Picture a glutamate on a helix, with a tyrosine, an alanine and an arginine as helical neighbours and a stretch of strand alongside. That is our site, on a GNAT family acetyltransferase from Desulfuromonadia, and our binder is a nanobody. Every structure and every change in binding you will hear about comes from computation, with nothing measured at the bench.

Here is the target: MHSTPRFKTATIDDIPALQDSARRIWHAHYPGIITVEQIDYMLAEGYSSDRIAAEMTKQGVTWLKILDDKEMIGFAAFGPYGEHTVKLHKLYLDVACHGRGIGSAALAEVEQRATADGATAIILNVNKYNYKAIASYERNGYQVADSVVNEIGNGFVMDDYVMKKILIKY

And here is the starting nanobody: QVQLQESGGGLVQAGGSLRLSCAVSGITFSEAVLYWYRQAPGKQRELVAIIAPNSETDYADSAKGRFTISRDNTKNTVYLQMDNLKPEDTAVYYCNAREGVTRYWGQGTQVTVSS

Computed backbone of the complex, before any changes:
Amino acid sequence: MHSTPRFKTATIDDIPALQDSARRIWHAHYPGIITVEQIDYMLAEGYSSDRIAAEMTKQGVTWLKILDDKEMIGFAAFGPYGEHTVKLHKLYLDVACHGRGIGSAALAEVEQRATADGATAIILNVNKYNYKAIASYERNGYQVADSVVNEIGNGFVMDDYVMKKILIKY
Amino acid sequence: QVQLQESGGGLVQAGGSLRLSCAVSGITFSEAVLYWYRQAPGKQRELVAIIAPNSETDYADSAKGRFTISRDNTKNTVYLQMDNLKPEDTAVYYCNAREGVTRYWGQGTQVTVSS
């Protein structure tokens, strides 16, 4: 029997679990791409309880829990970006879950929800040296569309590609 | 100025092997991401294989276990070794290079696998 991941919208009650998941995944995933100091800074800035709560309740950002049975194995966050575009802000999976098609299933879920809300495109940022993630997005129909450098405070920058997929209504 | 020249295509019996090559000039090859795509008659172009500057590879499901992408930075050449070929592998195979946000395409080489 083949296990299928489940996707549920997260609520305020899920914030501690989201924070724990993010910390675990980032410290497993990002060494070698950005420094540990940058990891810790970005986790503190991007995953504070107040920021996640504001995203959920005031900024129209949907957070999804990615579940294997009842266990959270990852999460995604996406929201409006301009008139007909959705931005995928976050998509993270436990390292043990990579290579099982779960990332592609999560992208499909986000794309389906974005299409249902009237979006015709979805964009995301990915570090330009994260070759595995870029390749995975390309296999899922995303293309590198732009290159950006964002200063994120405290002397840190993110040197990213913007990747884009045009969405087709079914 | 930028040129991608595929070679190594042809007619082969099912179960056979072919090795495609793509010589690239006019870019900094060692910094480029290299790709093989294919397009069968009446179908959309599909990704087959990717090799990054650090030599990490990725494959479409249809190619895993049978195809191997490789690169030789001293010859500015990317290869696709195709083993255990099947009639459904019949397509025009295209080399593609990405330097930053810019993509460059070759003219393609025909691979025909007879049953």
């Amino acid at each position: 029997m083949h296990s299928t991941p489940r996707f549920k919208t997260a609520t305020i009650d899920d914030i501690p679990a989201l924070q724990d998941s993010a910390r675990r995944i980032w410290h497993a995933h990002y060494p070698g791409i950005i420094t540990v100091e940058q990891i810790d800074y970005m986790l503190a800035e991007g995953y504070s309880s107040d920021r996640i709560a504001a995203e959920m309740t005031k900024q129209g950002v949907t957070w999804l829990k990615i579940l294997d049975d009842k266990e959270m194995i990852g999460f995604a966050a996406f929201g409006p970006y301009g008139e007909h575009t959705v931005k995928l802000h976050k998509l993270y999976l436990d390292v043990a879950c990579h290579g099982r098609g779960i990332g592609s299933a999560a992208l499909a879920e986000v794309e389906q929800r974005a299409t249902a809300d009237g979006a015709t495109a979805i964009i995301l940022n990915v570090n330009k040296y994260n070759y595995k993630a870029i390749a995975s997005y390309e296999r899922n129909g995303y293309q590198v569309a732009d290159s950006v450098v964002n200063e994120i405070g405290n002397g840190f920058v993110m040197d990213d590609y913007v990747m884009k997929k045009i969405l087709i209504k079914y | 100025q930028v040129q991608l020249q595929e070679s190594g295509g042809g007619l082969v019996q099912a179960g056979g092997s072919l090795r495609l090559s793509c010589a690239v000039s006019g870019i900094t090859f060692s910094e480029a991401v290299l790709y093989w795509y294919r397009q069968a008659p009446g179908k959309q172009r599909e990704l087959v294989a990717i090799i990054a500057p650090n030599s990490e590879t990725d494959y479409a499901d249809s190619a895993k276990g049978r195809f191997t992408i490789s690169r030789d930075n001293t010859k500015n050449t990317v290869y696709l070794q195709m083993d255990n070929l099947k009639p459904e592998d019949t397509a025009v195979y295209y080399c593609n290079a990405r330097e930053g946000v810019t993509r460059y395409w070759g003219q393609g080489t025909q691979v025909t696998v007879s049953s």

We number straight along each chain, with no antibody scheme. The glutamate is the target's E138, and in the starting model the binder's Y35, R98 and R103 all reach it. CDR2 lies against the target's Y131, A135 and R139, while V101 in CDR3 rests on the strand residues V144, D146 and Y161. Each variant mutates the best design so far, which we call the reference.

## Y35W

Per the model, Y35W probably impairs recognition of the target. In the reference, this CDR1 tyrosine leans against the target's E138 and hydrogen bonds to it. With tryptophan, the binder can no longer be placed reliably. Perhaps the double ring is too bulky, or holds its donor in the wrong place. We keep tyrosine.

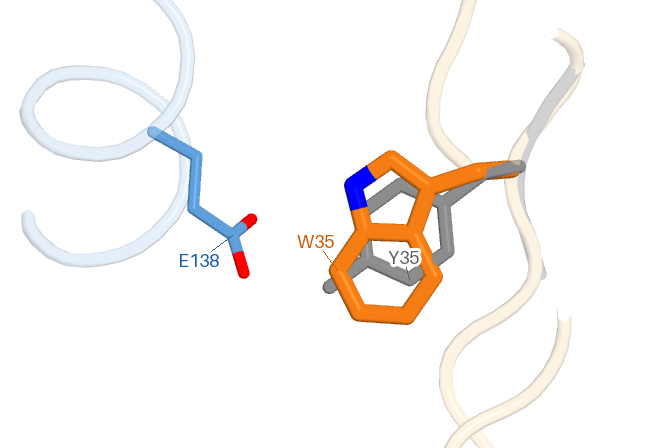
Y35W is overlaid on the reference pose by E138, with the old side chain gray, the new one orange and the target blue. Only one of the repeated predictions is pictured each time, with dashes for its possible hydrogen bonds; the description keeps to bonds found in a majority of the models.

## R103Q

Here's the takeaway for R103Q: predicted binding holds steady. The CDR3 arginine forms a salt bridge with the target's E138, whereas glutamine finds no lasting partner. That bridge seems to be worth little, possibly because the binder's R98 already pairs with the same carboxylate. The reference stands.

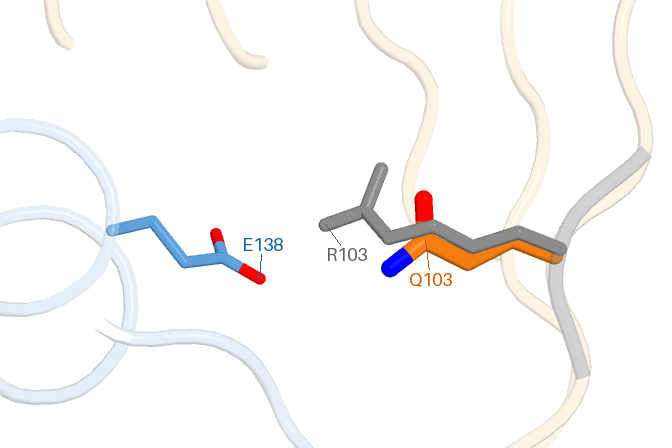
R103Q is shown with the target's E138.

## Y59A

The Y59A form of the binder is predicted to grip the target less tightly. This CDR2 residue hydrogen bonds to the target's R139 through its backbone, which alanine also has, yet the variant's placement becomes uncertain. The contacts don't explain the loss, though the ring may support the nanobody's own structure. Tyrosine stays.

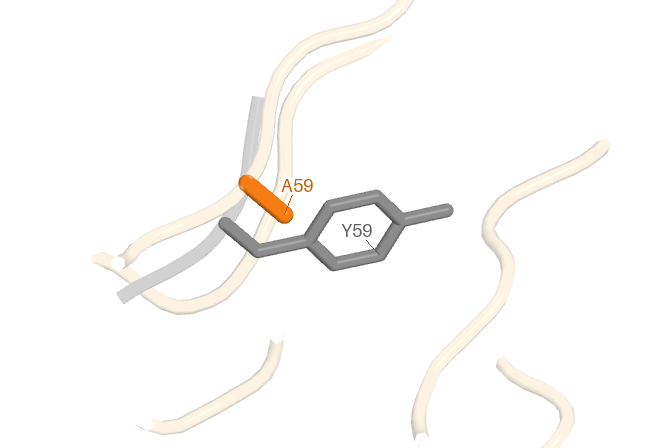
Y59A is shown with no target residue near enough to draw.

## G100V

Per the model, G100V probably weakens recognition. The CDR3 glycine only grazes the target's V144 and Y161, and with valine there is no dependable model of the complex. Glycine allows backbone shapes that a branched residue resists, so the loop may need that freedom, or may simply lack room. We keep glycine.

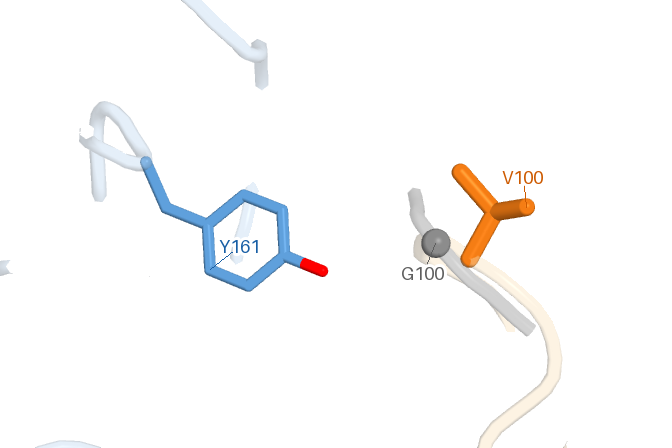
G100V is shown beside the target's Y161.

## R103Y

The takeaway for R103Y is that predicted binding improves. Tyrosine trades the salt bridge for a hydrogen bond to the target's E138. It also settles against Q143 and V144 and hydrogen bonds to the V144 backbone. Since losing the charge cost nothing noticeable with glutamine, the gain likely comes from engaging helix and strand together. This variant becomes the reference.

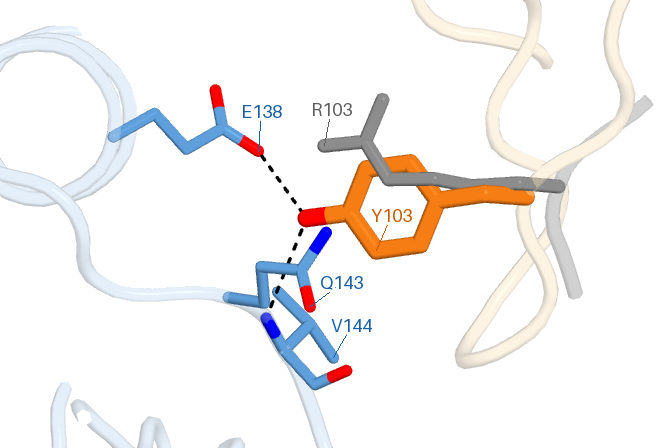
R103Y is shown with the target's E138, Q143 and V144.

## R98Y

The R98Y form is expected to grip the target far less tightly. This CDR3 arginine makes a salt bridge to the target's E138 and lies along V144, and with tyrosine no convincing arrangement emerges. We have probably removed the glutamate's remaining charged partner, and a rigid ring may also fit poorly where a flexible chain ran. So the same swap has opposite effects at two positions, and R98 stays.

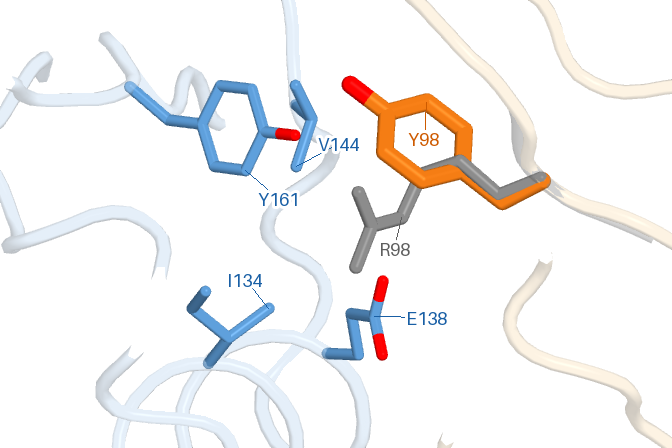
R98Y is overlaid on the reference pose among the target's I134, E138, V144 and Y161.

## Y35A

Per the model, Y35A probably impairs recognition. Tyrosine offers the target's E138 both a hydrogen bond and a ring to rest against, while alanine makes no consistent contact. We can't separate those contributions here, but both shrinking and enlarging this residue have now cost us. The reference is unchanged.

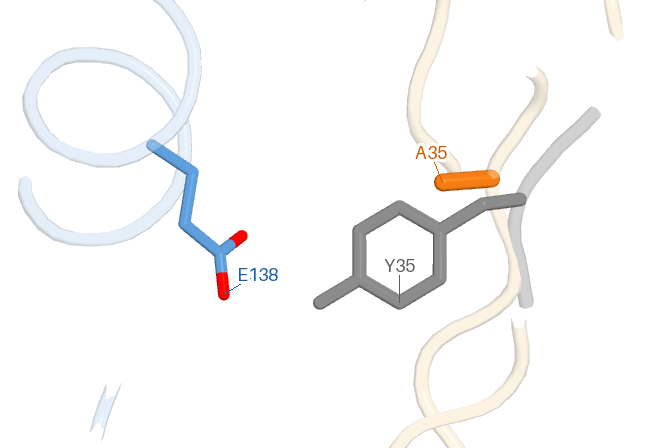
Y35A is shown with the target's E138.

## P53F

For P53F, the takeaway is that predicted binding deteriorates. The CDR2 proline sits against the target's Y131, and so does phenylalanine, so the contacts alone give no reason. The larger ring might crowd the loop. Evidently, offering one aromatic to another doesn't guarantee a gain, and we keep proline.

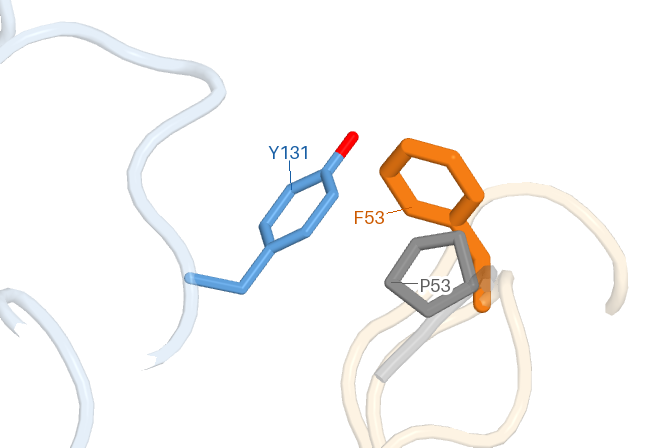
P53F is shown against the target's Y131.

## P53A

The P53A form is predicted to grip the target about as tightly as the reference. Alanine gives up proline's steady contact with the target's Y131, apparently at little cost. That suggests phenylalanine's trouble was its bulk more than the loss of proline's rigidity. With nothing gained, proline remains.

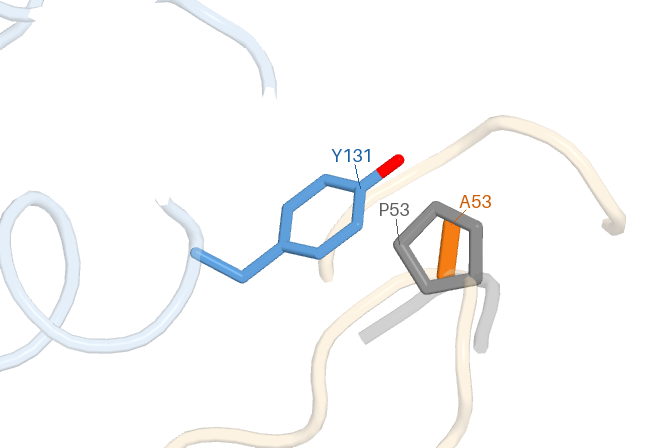
P53A is shown near the target's Y131.

## Y35H

Per the model, Y35H probably leaves recognition intact. Like tyrosine, histidine rests against the target's E138 and hydrogen bonds to it. Set that beside tryptophan and alanine, and the position appears to want a single ring carrying a hydrogen bond donor. We continue with tyrosine.

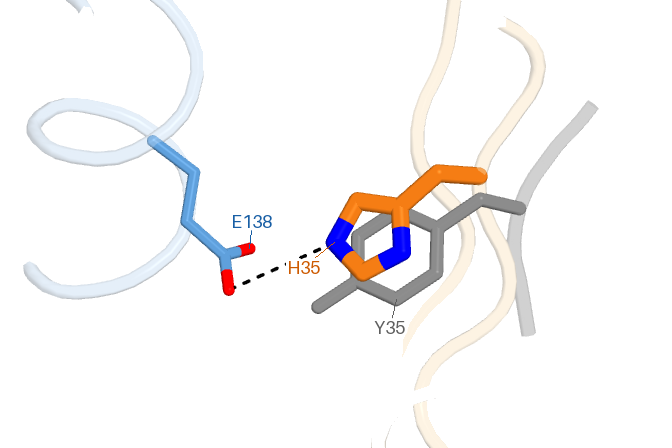
Y35H is shown with the target's E138.

## Y103E

Here's the takeaway for Y103E: predicted binding deteriorates sharply. The tyrosine links the target's E138 to Q143 and V144, and with glutamate the model can't settle on a complex. Neutral glutamine was about as good as the original arginine, so this probably goes beyond losing the ring: a negative charge here would repel E138. Y103 stays.

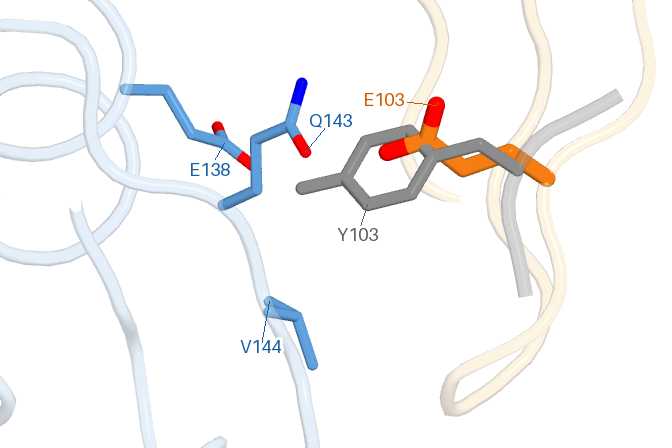
Y103E is shown with the target's E138, Q143 and V144.

## N54Y

The N54Y form is expected to hold the target less tightly. The CDR2 asparagine lies against the target's Y131, but the larger tyrosine hardly brushes it. Elsewhere, the binder's R98 gains a hydrogen bond to the target's Y161, without rescuing the variant. As at position 53, this part of the loop seems a poor place for a big ring. We keep asparagine.

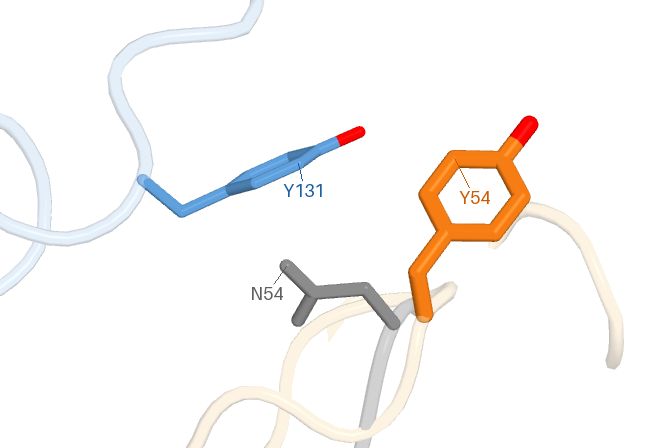
N54Y is shown near the target's Y131.

## D58N

Per the model, D58N probably enhances recognition. The CDR2 aspartate forms a salt bridge with the target's R139, while asparagine hydrogen bonds to that arginine and rests against A135. Why give up a charge pair? The contacts don't settle it, but a neutral amide may be cheaper to strip of water, and it removes a negative charge from the face approaching E138. We carry D58N forward alongside R103Y.

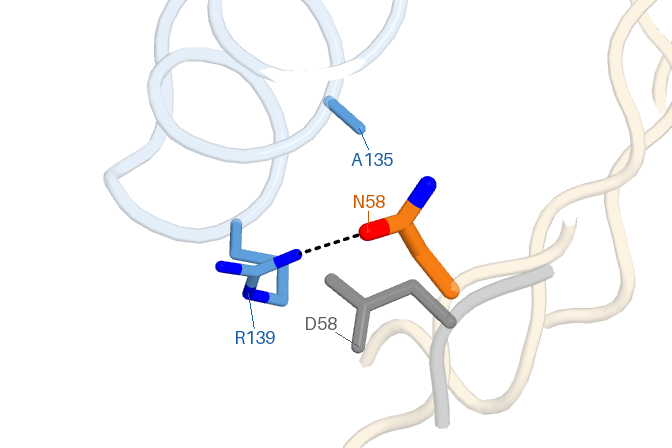
D58N is shown with the target's A135 and R139.

## I50Y

The takeaway for I50Y is that predicted binding improves. Isoleucine, in CDR2, touches the target's A135. Tyrosine keeps that contact, extends to Y131 and hydrogen bonds to the backbone of K132. Around it, the binder's V33 and E56 now meet Y131 and its Y103 rests against E138, while N58 loses touch with A135. The small alanine plausibly leaves room for a ring along the helix, though the wider resettling may share in the gain. This is our new reference.

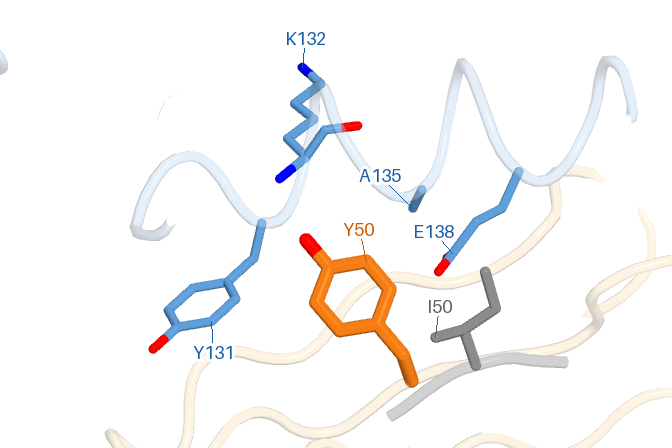
I50Y is shown with the target's Y131, K132, A135 and E138.

## Y103P

The Y103P form is predicted to grip the target far less tightly. Tyrosine lies against the target's E138, Q143 and V144, hydrogen bonding to the glutamate and the valine's backbone. With proline, the binder has no trustworthy placement. Proline can donate no hydrogen bonds, and it may also distort the base of CDR3. We keep tyrosine.

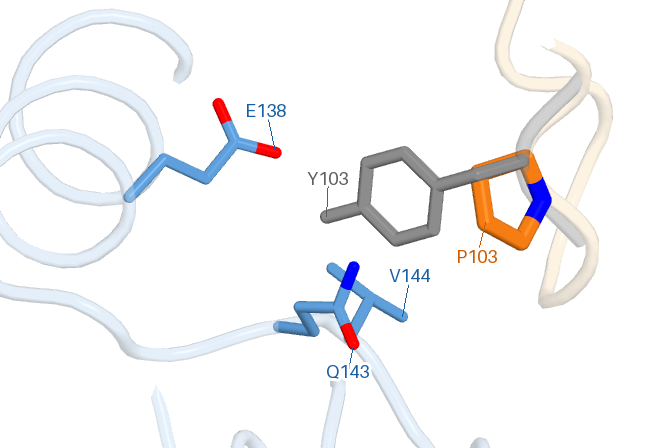
Y103P is overlaid on the reference pose by the target's E138, Q143 and V144.

## Putting it together

Our best design is I50Y + D58N + R103Y. It is predicted to bind far better than the starting nanobody, and its interface is modelled with confidence.

Here is its sequence: QVQLQESGGGLVQAGGSLRLSCAVSGITFSEAVLYWYRQAPGKQRELVAYIAPNSETNYADSAKGRFTISRDNTKNTVYLQMDNLKPEDTAVYYCNAREGVTYYWGQGTQVTVSS

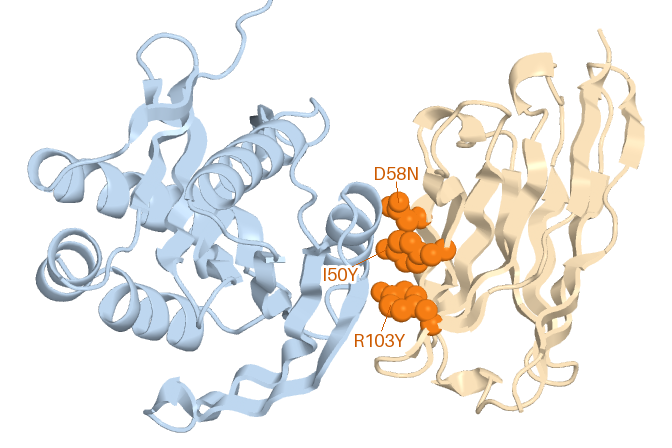
The final complex has the target in pale blue, the binder in pale orange and the side chains that differ from the start as orange spheres.

So what does this target want? The predictions favor surrounding its E138 with complementary binder side chains: arginine at 98 for the salt bridge, tyrosine or histidine at 35, and a tyrosine at 103 that also reaches Q143 and V144. Along the helix, they favor tyrosine at 50, spanning the target's Y131 and A135 and bonding to the K132 backbone, and neutral asparagine at 58, facing R139. The binder's V101 covers the strands, and its Y59 and G100 look worth preserving.

They argue against an acid or proline at binder position 103, tyrosine at 98, tryptophan or alanine at 35, and large rings at 53 and 54. In these models, added bulk pays where it reaches more of the target and brings a hydrogen bond with it, and each salt bridge has to be judged on its own.